The starting design was a 92-residue helical minibinder set against a bacterial antitoxin SocA-like Panacea domain-containing protein. All structures and binding outcomes here are predictions, with no measurements behind them.

Target: MVSVIDVASYILQQRGSMTTMKLQKLCYYSQAWNLAWDEKPLFHEPIQAWANGPVVYALFERHRGKFVVEQDDIAGNPEALDCDARETIDAVLDAYGHLTGQQLSDITHSERPWKVARGEVSEGEYCSEAIDLDIMQDYYGGLDSAAAS

Starting design: MDEENEKLLEELFGKMFELYNYFEKSSKKKKKALKEILKNKDKYEKLDKEIVQKYKDSFEEFKEFLKNFIKIFPEEKEDVEKVYELIDKLLK

Predicted starting complex, target first:
């Protein structure tokens, strides 16, 4: 299990610069699908249910103040990832990498893990509640099973 | 890309980040960021087109964000629309 910083660095290595919103959502989906496929977390840092979708605060600290980031801005270690982790991230990039950060954010707002963590918090209001990894595993695992049928 | 254009772009990106990350900051910071972008509109309109085109997709994404921002904070609509028009102008 690695840091989200290493995951983010790998994503930037593969795709080049991007907005910080897009980077955060691609890291979220990397965790989501690692939970669905490998039944374990990809990275150890918690994910919070912010108003504009899931955010990993540890990664936010690395890109705070920046609208667009490059690999050097995050300064993680892609070599810390094993081949199973890279396989998951590559699949996420293939499926989601063409979407903008805003499009990805909108998708997360329709999905149960973010919605449950928000609870009764109004759209646009502050929320830093952690998104439950068991709910993520169940939800995205269910999506995967449905696609297979 | 010369140093002056890079500094100006980074300044604009900093203000765009303040809007983009509106959950951590009060409405006062959002209003300030909008007004500061508009205050410097003439400077930003002079950004080198090659530099702007390098970040075309990021600017297009910001325009999508502004449309959503208006829905959540309709009281800021007038200033946000002016920023949207500035970004449109940069991309042309």
């Amino acid at each position: 299990m690695v840091s989200v910083i290493d995951v983010a660095s790998y994503i930037l290595q593969q795709r080049g610069s991007m907005t910080t919103m897009k980077l955060q959502k691609l890291c979220y989906y990397s965790q989501a699908w690692n939970l669905a496929w490998d039944e374990k977390p990809l990275f150890h840092e918690p994910i919070q249910a912010w108003a504009n979708g899931p955010v990993v605060y540890a990664l936010f600290e690395r890109h705070r103040g920046k609208f667009v980031v490059e690999q050097d801005d995050i300064a993680g270690n892609p070599e810390a990832l094993d081949c199973d982790a890279r396989e998951t991230i590559d699949a996420v990039l293939d499926a989601y990498g063409h979407l903008t950060g805003q499009q990805l954010s909108d998708i997360t707002h329709s999905e149960r893990p973010w919605k449950v963590a928000r609870g009764e918090v109004s759209e646009g209001e502050y929320c830093s509640e952690a998104i439950d990894l068991d709910i993520m595993q169940d939800y995205y695992g269910g999506l995967d099973s449905a696609a297979a049928s | 890309m010369d140093e002056e254009n890079e500094k100006l772009l980074e300044e604009l990106f900093g203000k765009m980040f303040e809007l983009y990350n509106y959950f951590e900051k009060s409405s006062k910071k959002k209003k300030k960021a909008l007004k500061e972008i508009l205050k410097n509109k003439d400077k930003y309109e002079k950004l080198d087109k090659e530099i702007v085109q390098k970040y075309k997709d990021s600017f297009e994404e910001f325009k999508e964000f502004l449309k959503n921002f208006i829905k959540i904070f309709p009281e800021e609509k007038e200033d946000v629309e002016k920023v949207y028009e500035l970004i449109d102008k940069l991309l042309k």

The binder sat mainly on helices 1 and 3. Its F13, M16, Y20 and F62 gathered around target F67, while F13 and Y55 covered target V68. Binder F17 lay against target F60 and the R64–K66 loop, and binder F23 reached target W50. On the polar side, binder E61 hydrogen-bonded to target T19 and G101, and binder E64 to target T100. Below, residues belong to the binder unless marked as the target's.

## Mutant 1: K25I/K54Y

Loop residue K25 only grazed target Y126, and K54 on helix 3 had no stable contact. The pair gave a predicted gain and became the working design. Neither new side chain held onto the target, although N68 now rested against target Q102. The contacts offer no clear explanation.

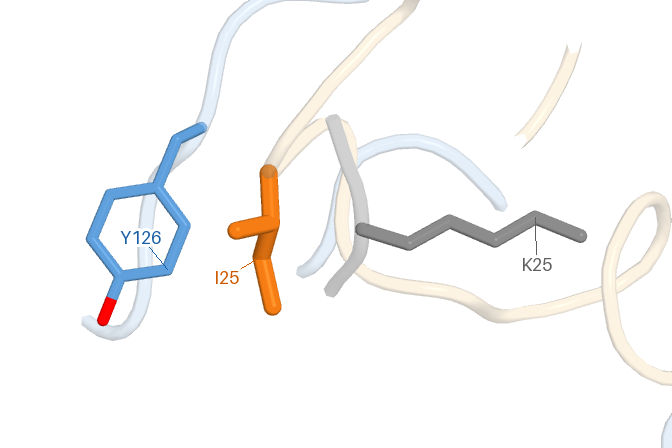
K25I near target Y126, with the old side chain gray, the new one orange and the target's residues blue. In every panel, a dashed line is a polar contact in that particular model; a bond that most other predictions lack is treated as absent in the text.

## Mutant 2: Y20K/E24T/E64D

Y20 lay against target M21 and F67, E24 had no lasting partner, and E64 bonded to target T100 while touching target Q102. This mutant was expected to reduce affinity sharply. It could not be placed reliably on the target. Putting a charge into a hydrophobic patch and shortening a hydrogen-bonding side chain are both plausible causes.

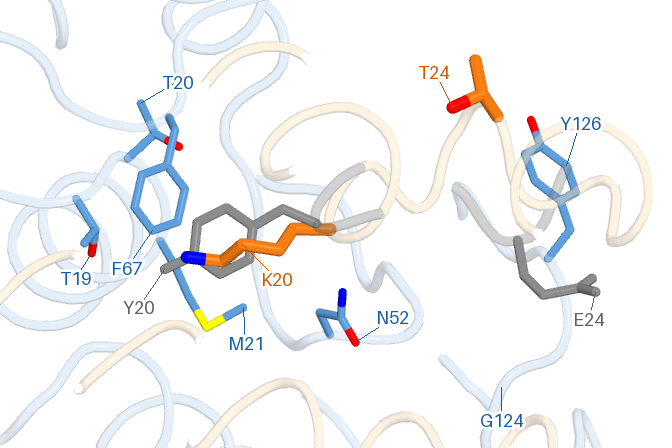
Y20K and E24T overlaid on the earlier pose, with target M21, N52, F67 and Y126.

## Mutant 3: Y22L/F65Q

Y22 in the loop touched target N52, and F65 on helix 3 met target M21. The result was a predicted loss. L22 contacted target A51 instead, and Q65 lay against target F67. A polar amide may suit that greasy surface less well than a ring, though the two swaps were not separated.

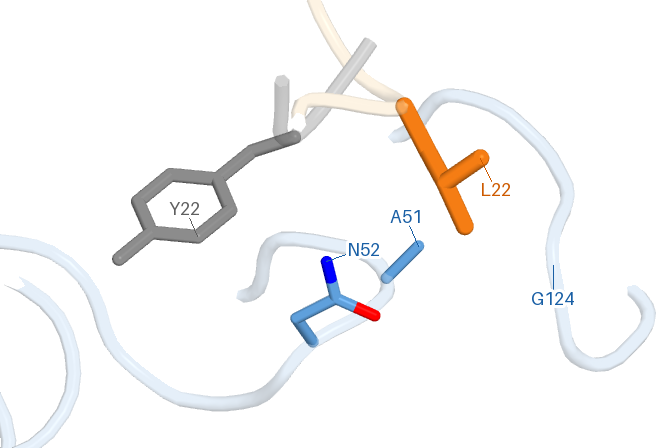
Y22L near target A51, N52 and G124, with the old binder overlaid on the new pose.

## Mutant 4: N21M/S58A

N21 on helix 1 brushed target F60, while S58 on helix 3 leaned on target F67. Together the swaps were expected to enhance affinity, and both joined the working design.

Binder M21 settled against target W50 and F60, and A58 made only light contacts. Methionine's flexible, nonpolar chain probably suited those rings better than asparagine, even though Y22 let go of target N52 and F23 stopped packing against target W50 and Y126.

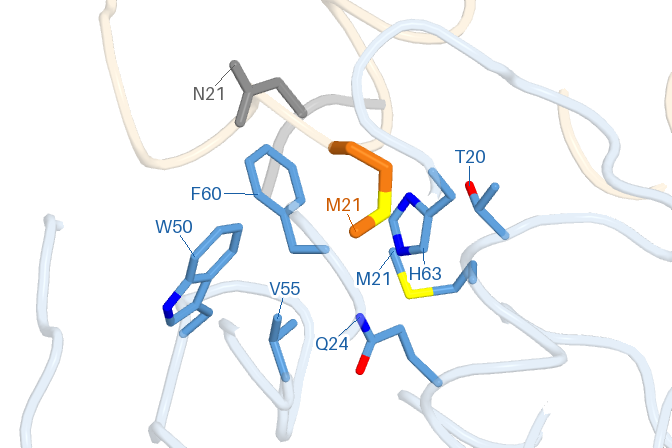
N21M among target T20, M21, W50, F60 and H63.

## Mutant 5: F13W/M21H

F13 covered target F67 and V68, and binder M21 touched target W50 and F60. A predicted loss followed. W13 kept the same partners. H21 hydrogen-bonded to target T20 and touched target M21, F60 and H63, but left target W50. The new bond may not have repaid the lost nonpolar contact, or tryptophan may have fitted less well.

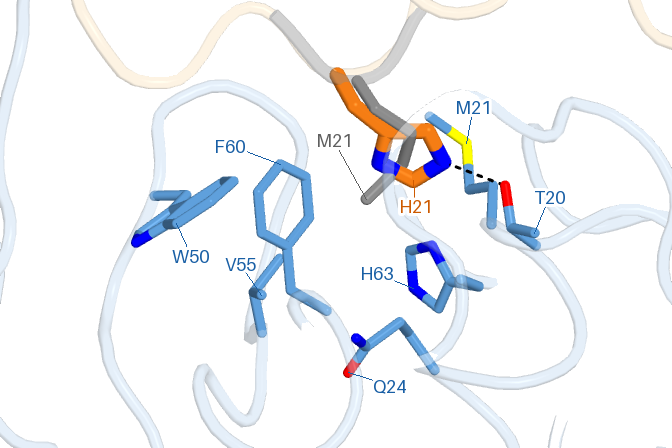
M21H with target T20, M21, W50, F60 and H63.

## Mutant 6: F13Y/I25Y

F13 sat on target F67 and V68, whereas I25 skimmed target Y126. The predicted loss was large. Y13 retained both partners, Y25 found none, and Y55 lost target V68. The extra hydroxyl at position 13 may have disturbed the hydrophobic cluster, but a contribution from I25Y cannot be excluded.

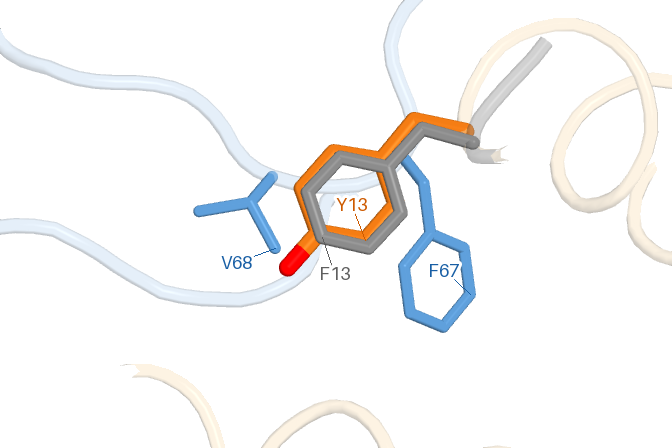
F13Y beside target F67 and V68.

## Mutant 7: F17L/E64D

F17 spanned target F60 and the R64–F67 loop, and E64 engaged target T100 and Q102. Shrinking both was expected to reduce affinity. L17 reached only target G65 and K66, while D64 lost the hydrogen bond and just grazed target Q102. Both replacements seem to have been too short, despite their similar chemistry.

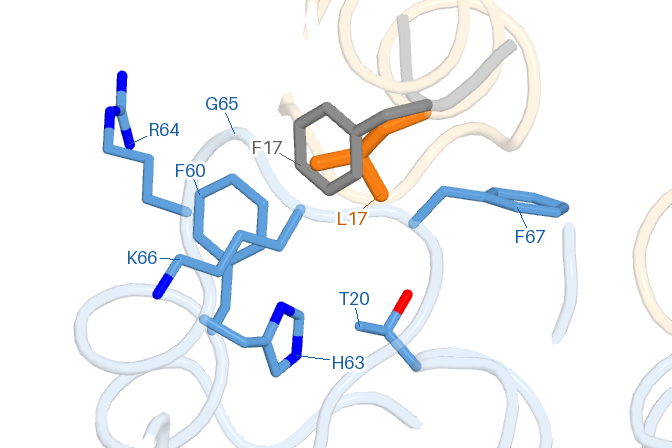
F17L facing target F60 and the R64–F67 loop.

## Mutant 8: M16Q/F17L

M16 rested on target F67, next to F17 on target F60 and the R64–F67 loop. Changing these neighbors brought a large predicted loss. No dependable binding pose emerged, perhaps because a polar residue and a smaller one together removed too much of helix 1's hydrophobic face.

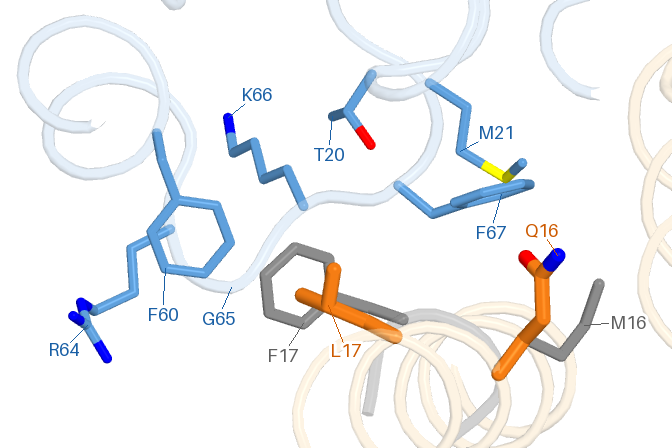
M16Q and F17L with target M21, F60 and R64–F67.

## Mutant 9: Y22W/F62L

Y22 had no stable contact by this point, and F62 pressed against target F67. Affinity was expected to fall steeply. W22 remained unengaged and L62 still touched target F67, so the contacts do not explain the drop. Leucine might have been a poor substitute for ring-to-ring packing.

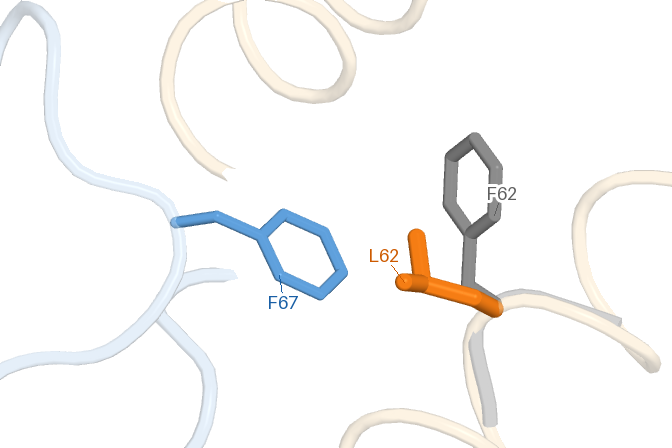
F62L next to target F67.

## Mutant 10: E24R/F73K

Two loop residues changed: E24, which touched target A51, and F73, which touched target G124. This was a predicted loss. R24 stayed on target A51, K73 lost contact, and Y20 gained a hydrogen bond to the target Q102 backbone. Either the missing ring or the added positive charge could have been responsible.

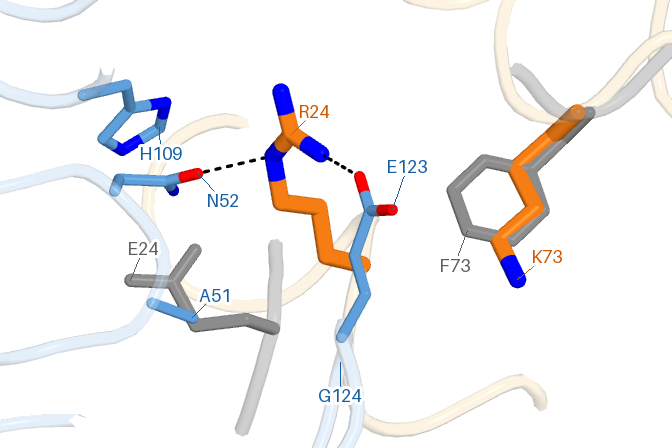
E24R and F73K near target A51 and G124, with the old binder overlaid on the new pose.

## Mutant 11: F17L/K46G/D57N

F17 lay across target F60 and the R64–F67 loop, while neither K46 nor D57 had a steady partner. The trio was expected to reduce affinity greatly, and its placement was uncertain. Beyond the loss of the ring, glycine may have loosened helix 2, since residues outside an interface still support the fold.

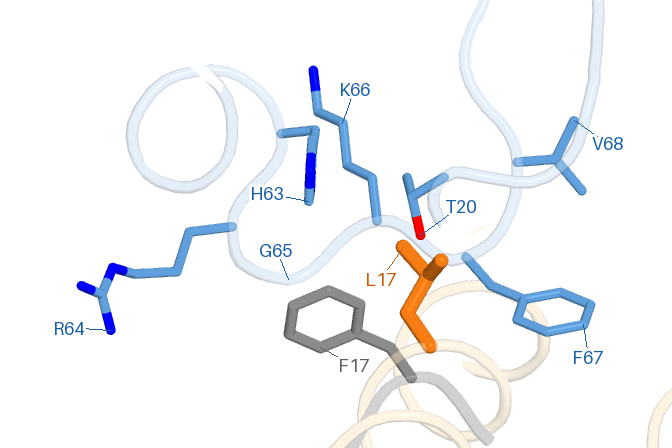
F17L overlaid on the earlier pose, beside target H63–V68.

## Mutant 12: F17Y/Y55L

F17 contacted target F60 and the R64–F67 loop, and Y55 covered target V68. The mutant came out as a predicted loss. Y17 kept the loop and hydrogen-bonded to target H63 and the target G65 backbone, but left target F60. L55 no longer reached target V68. The added bonds apparently did not compensate for the lost packing.

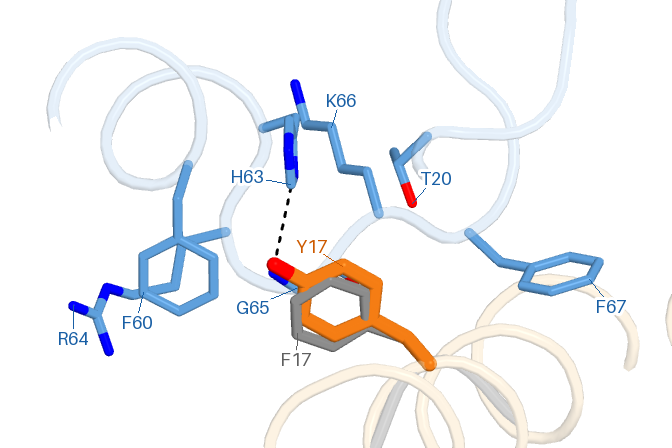
F17Y with target F60, H63, G65 and F67.

## Mutant 13: F13I/F65S

F13 lay over target F67 and V68, while F65 now only brushed target N52 and Q102. Removing both rings produced a large predicted loss, with no trustworthy pose. Branched isoleucine may have fitted poorly, and serine may have left a gap in the binder's own packing.

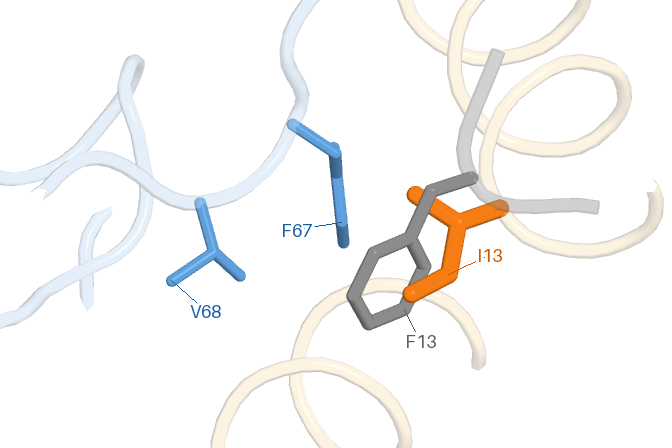
F13I at target F67 and V68.

## Mutant 14: F17V/E24K/F65L

F17 met target F60 and the R64–F67 loop, E24 touched target A51, and F65 grazed target N52 and Q102. These swaps were expected to reduce affinity severely. The complex was too uncertain to read contacts from. Valine's short reach and low helix preference make it one suspect among the three.

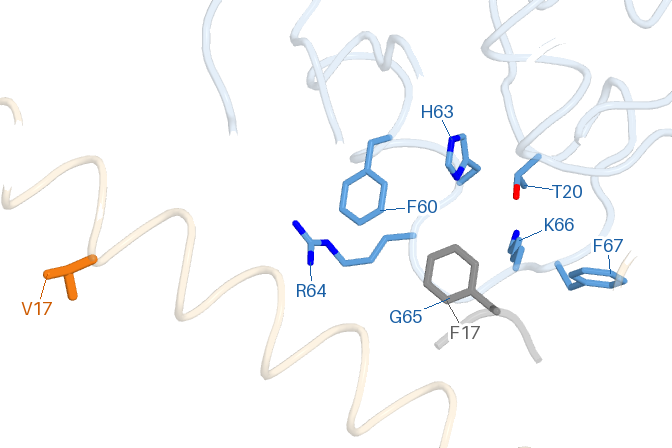
F17V overlaid on the earlier pose, with target F60 and H63–F67.

## Mutant 15: F17L/F65V

Again F17 bridged target F60 and the R64–F67 loop, with F65 lightly touching target N52 and Q102. A large predicted loss resulted, and no reliable pose was found. F17L had fared less badly alongside E64D, which suggests that F65 mattered more than its faint contacts implied.

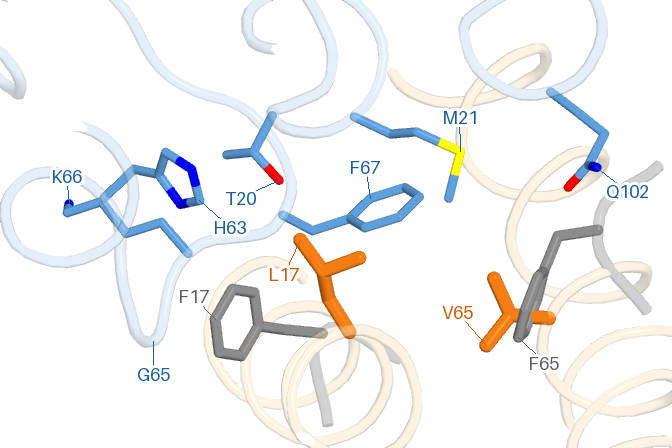
F17L and F65V with target M21, G65–F67 and Q102.

## Mutant 16: E10Q/Y22I/F23N

E10 and Y22 had no stable contacts, and F23 rested on target A51 and N52. The predicted gain was large, and all three swaps entered the working design.

N23 tucked against target W50 and Y126 and hydrogen-bonded to the backbone of target A51 and C127. I22 grazed target W50 and F60, while Q10 stayed free. Elsewhere, Y20 bonded to the target Q102 backbone, binder M21 reached target T20, and I25 met target G124. A compact amide probably suited the exposed backbone better than a phenyl ring, although no mutant isolated F23N.

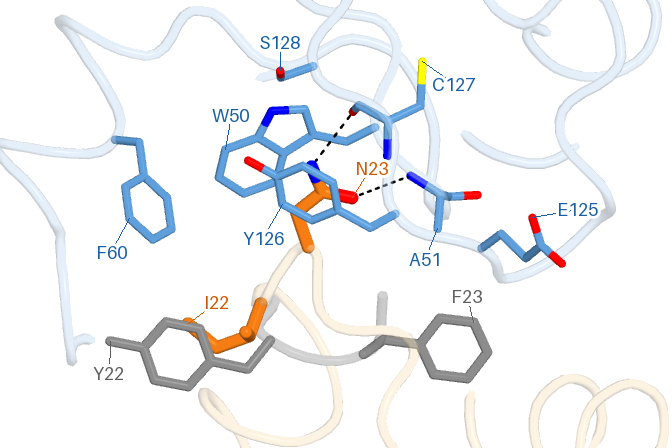
F23N and Y22I near target W50, A51, Y126 and C127, with the old binder overlaid on the new pose.

## Mutant 17: F17L/I72L

F17 still spanned target F60 and the R64–F67 loop, and I72 touched target E123. The pair was expected to reduce affinity. L72 kept its partner and F65 gained packing against target Q102, but L17 lost target F60 and R64, making the missing ring the likelier cause.

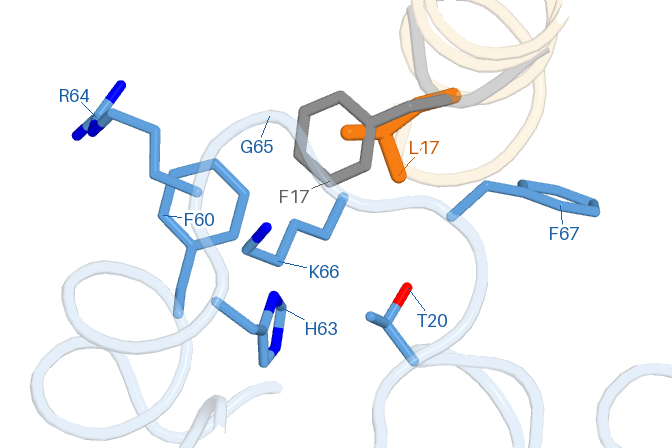
F17L among target F60, H63 and R64–F67.

## What the target wants

Mutant 16 was the best overall, a large predicted gain over the start, carrying E10Q/N21M/Y22I/F23N/K25I/K54Y/S58A.

Final design: MDEENEKLLQELFGKMFELYMINEISSKKKKKALKEILKNKDKYEKLDKEIVQYYKDAFEEFKEFLKNFIKIFPEEKEDVEKVYELIDKLLK

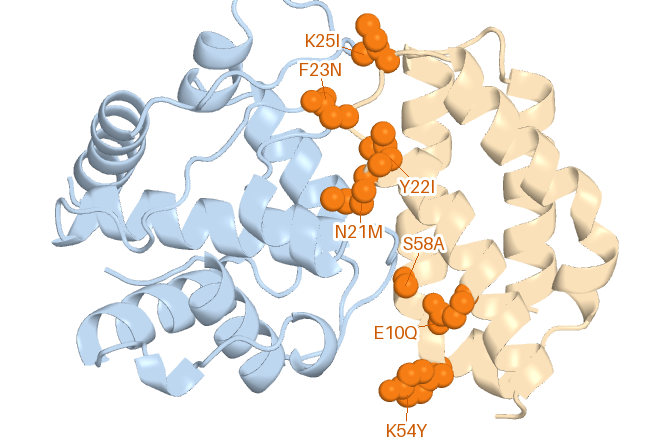
The final complex, with the target pale blue, the binder pale orange and side chains changed from the start as orange spheres.

The predictions favor a hydrophobic cluster around target F67 and V68, supplied by binder F13, M16, Y20, Y55 and F62. They favor phenylalanine at 17 to span target F60 and the adjacent loop, a flexible nonpolar methionine at 21, and a small amide at 23 to bond with the target backbone. On helix 3, E61 and E64 provide long polar side chains for target T19, G101 and T100, and N68 bonds to target D106.

They argue against shrinking the rings at 13, 17, 55, 62 and 65, enlarging or hydroxylating F13, hydroxylating F17, shortening E64, or putting strongly polar side chains at 16, 20 and 21. Every mutant combined several swaps, so these preferences remain inferences, best supported for F17.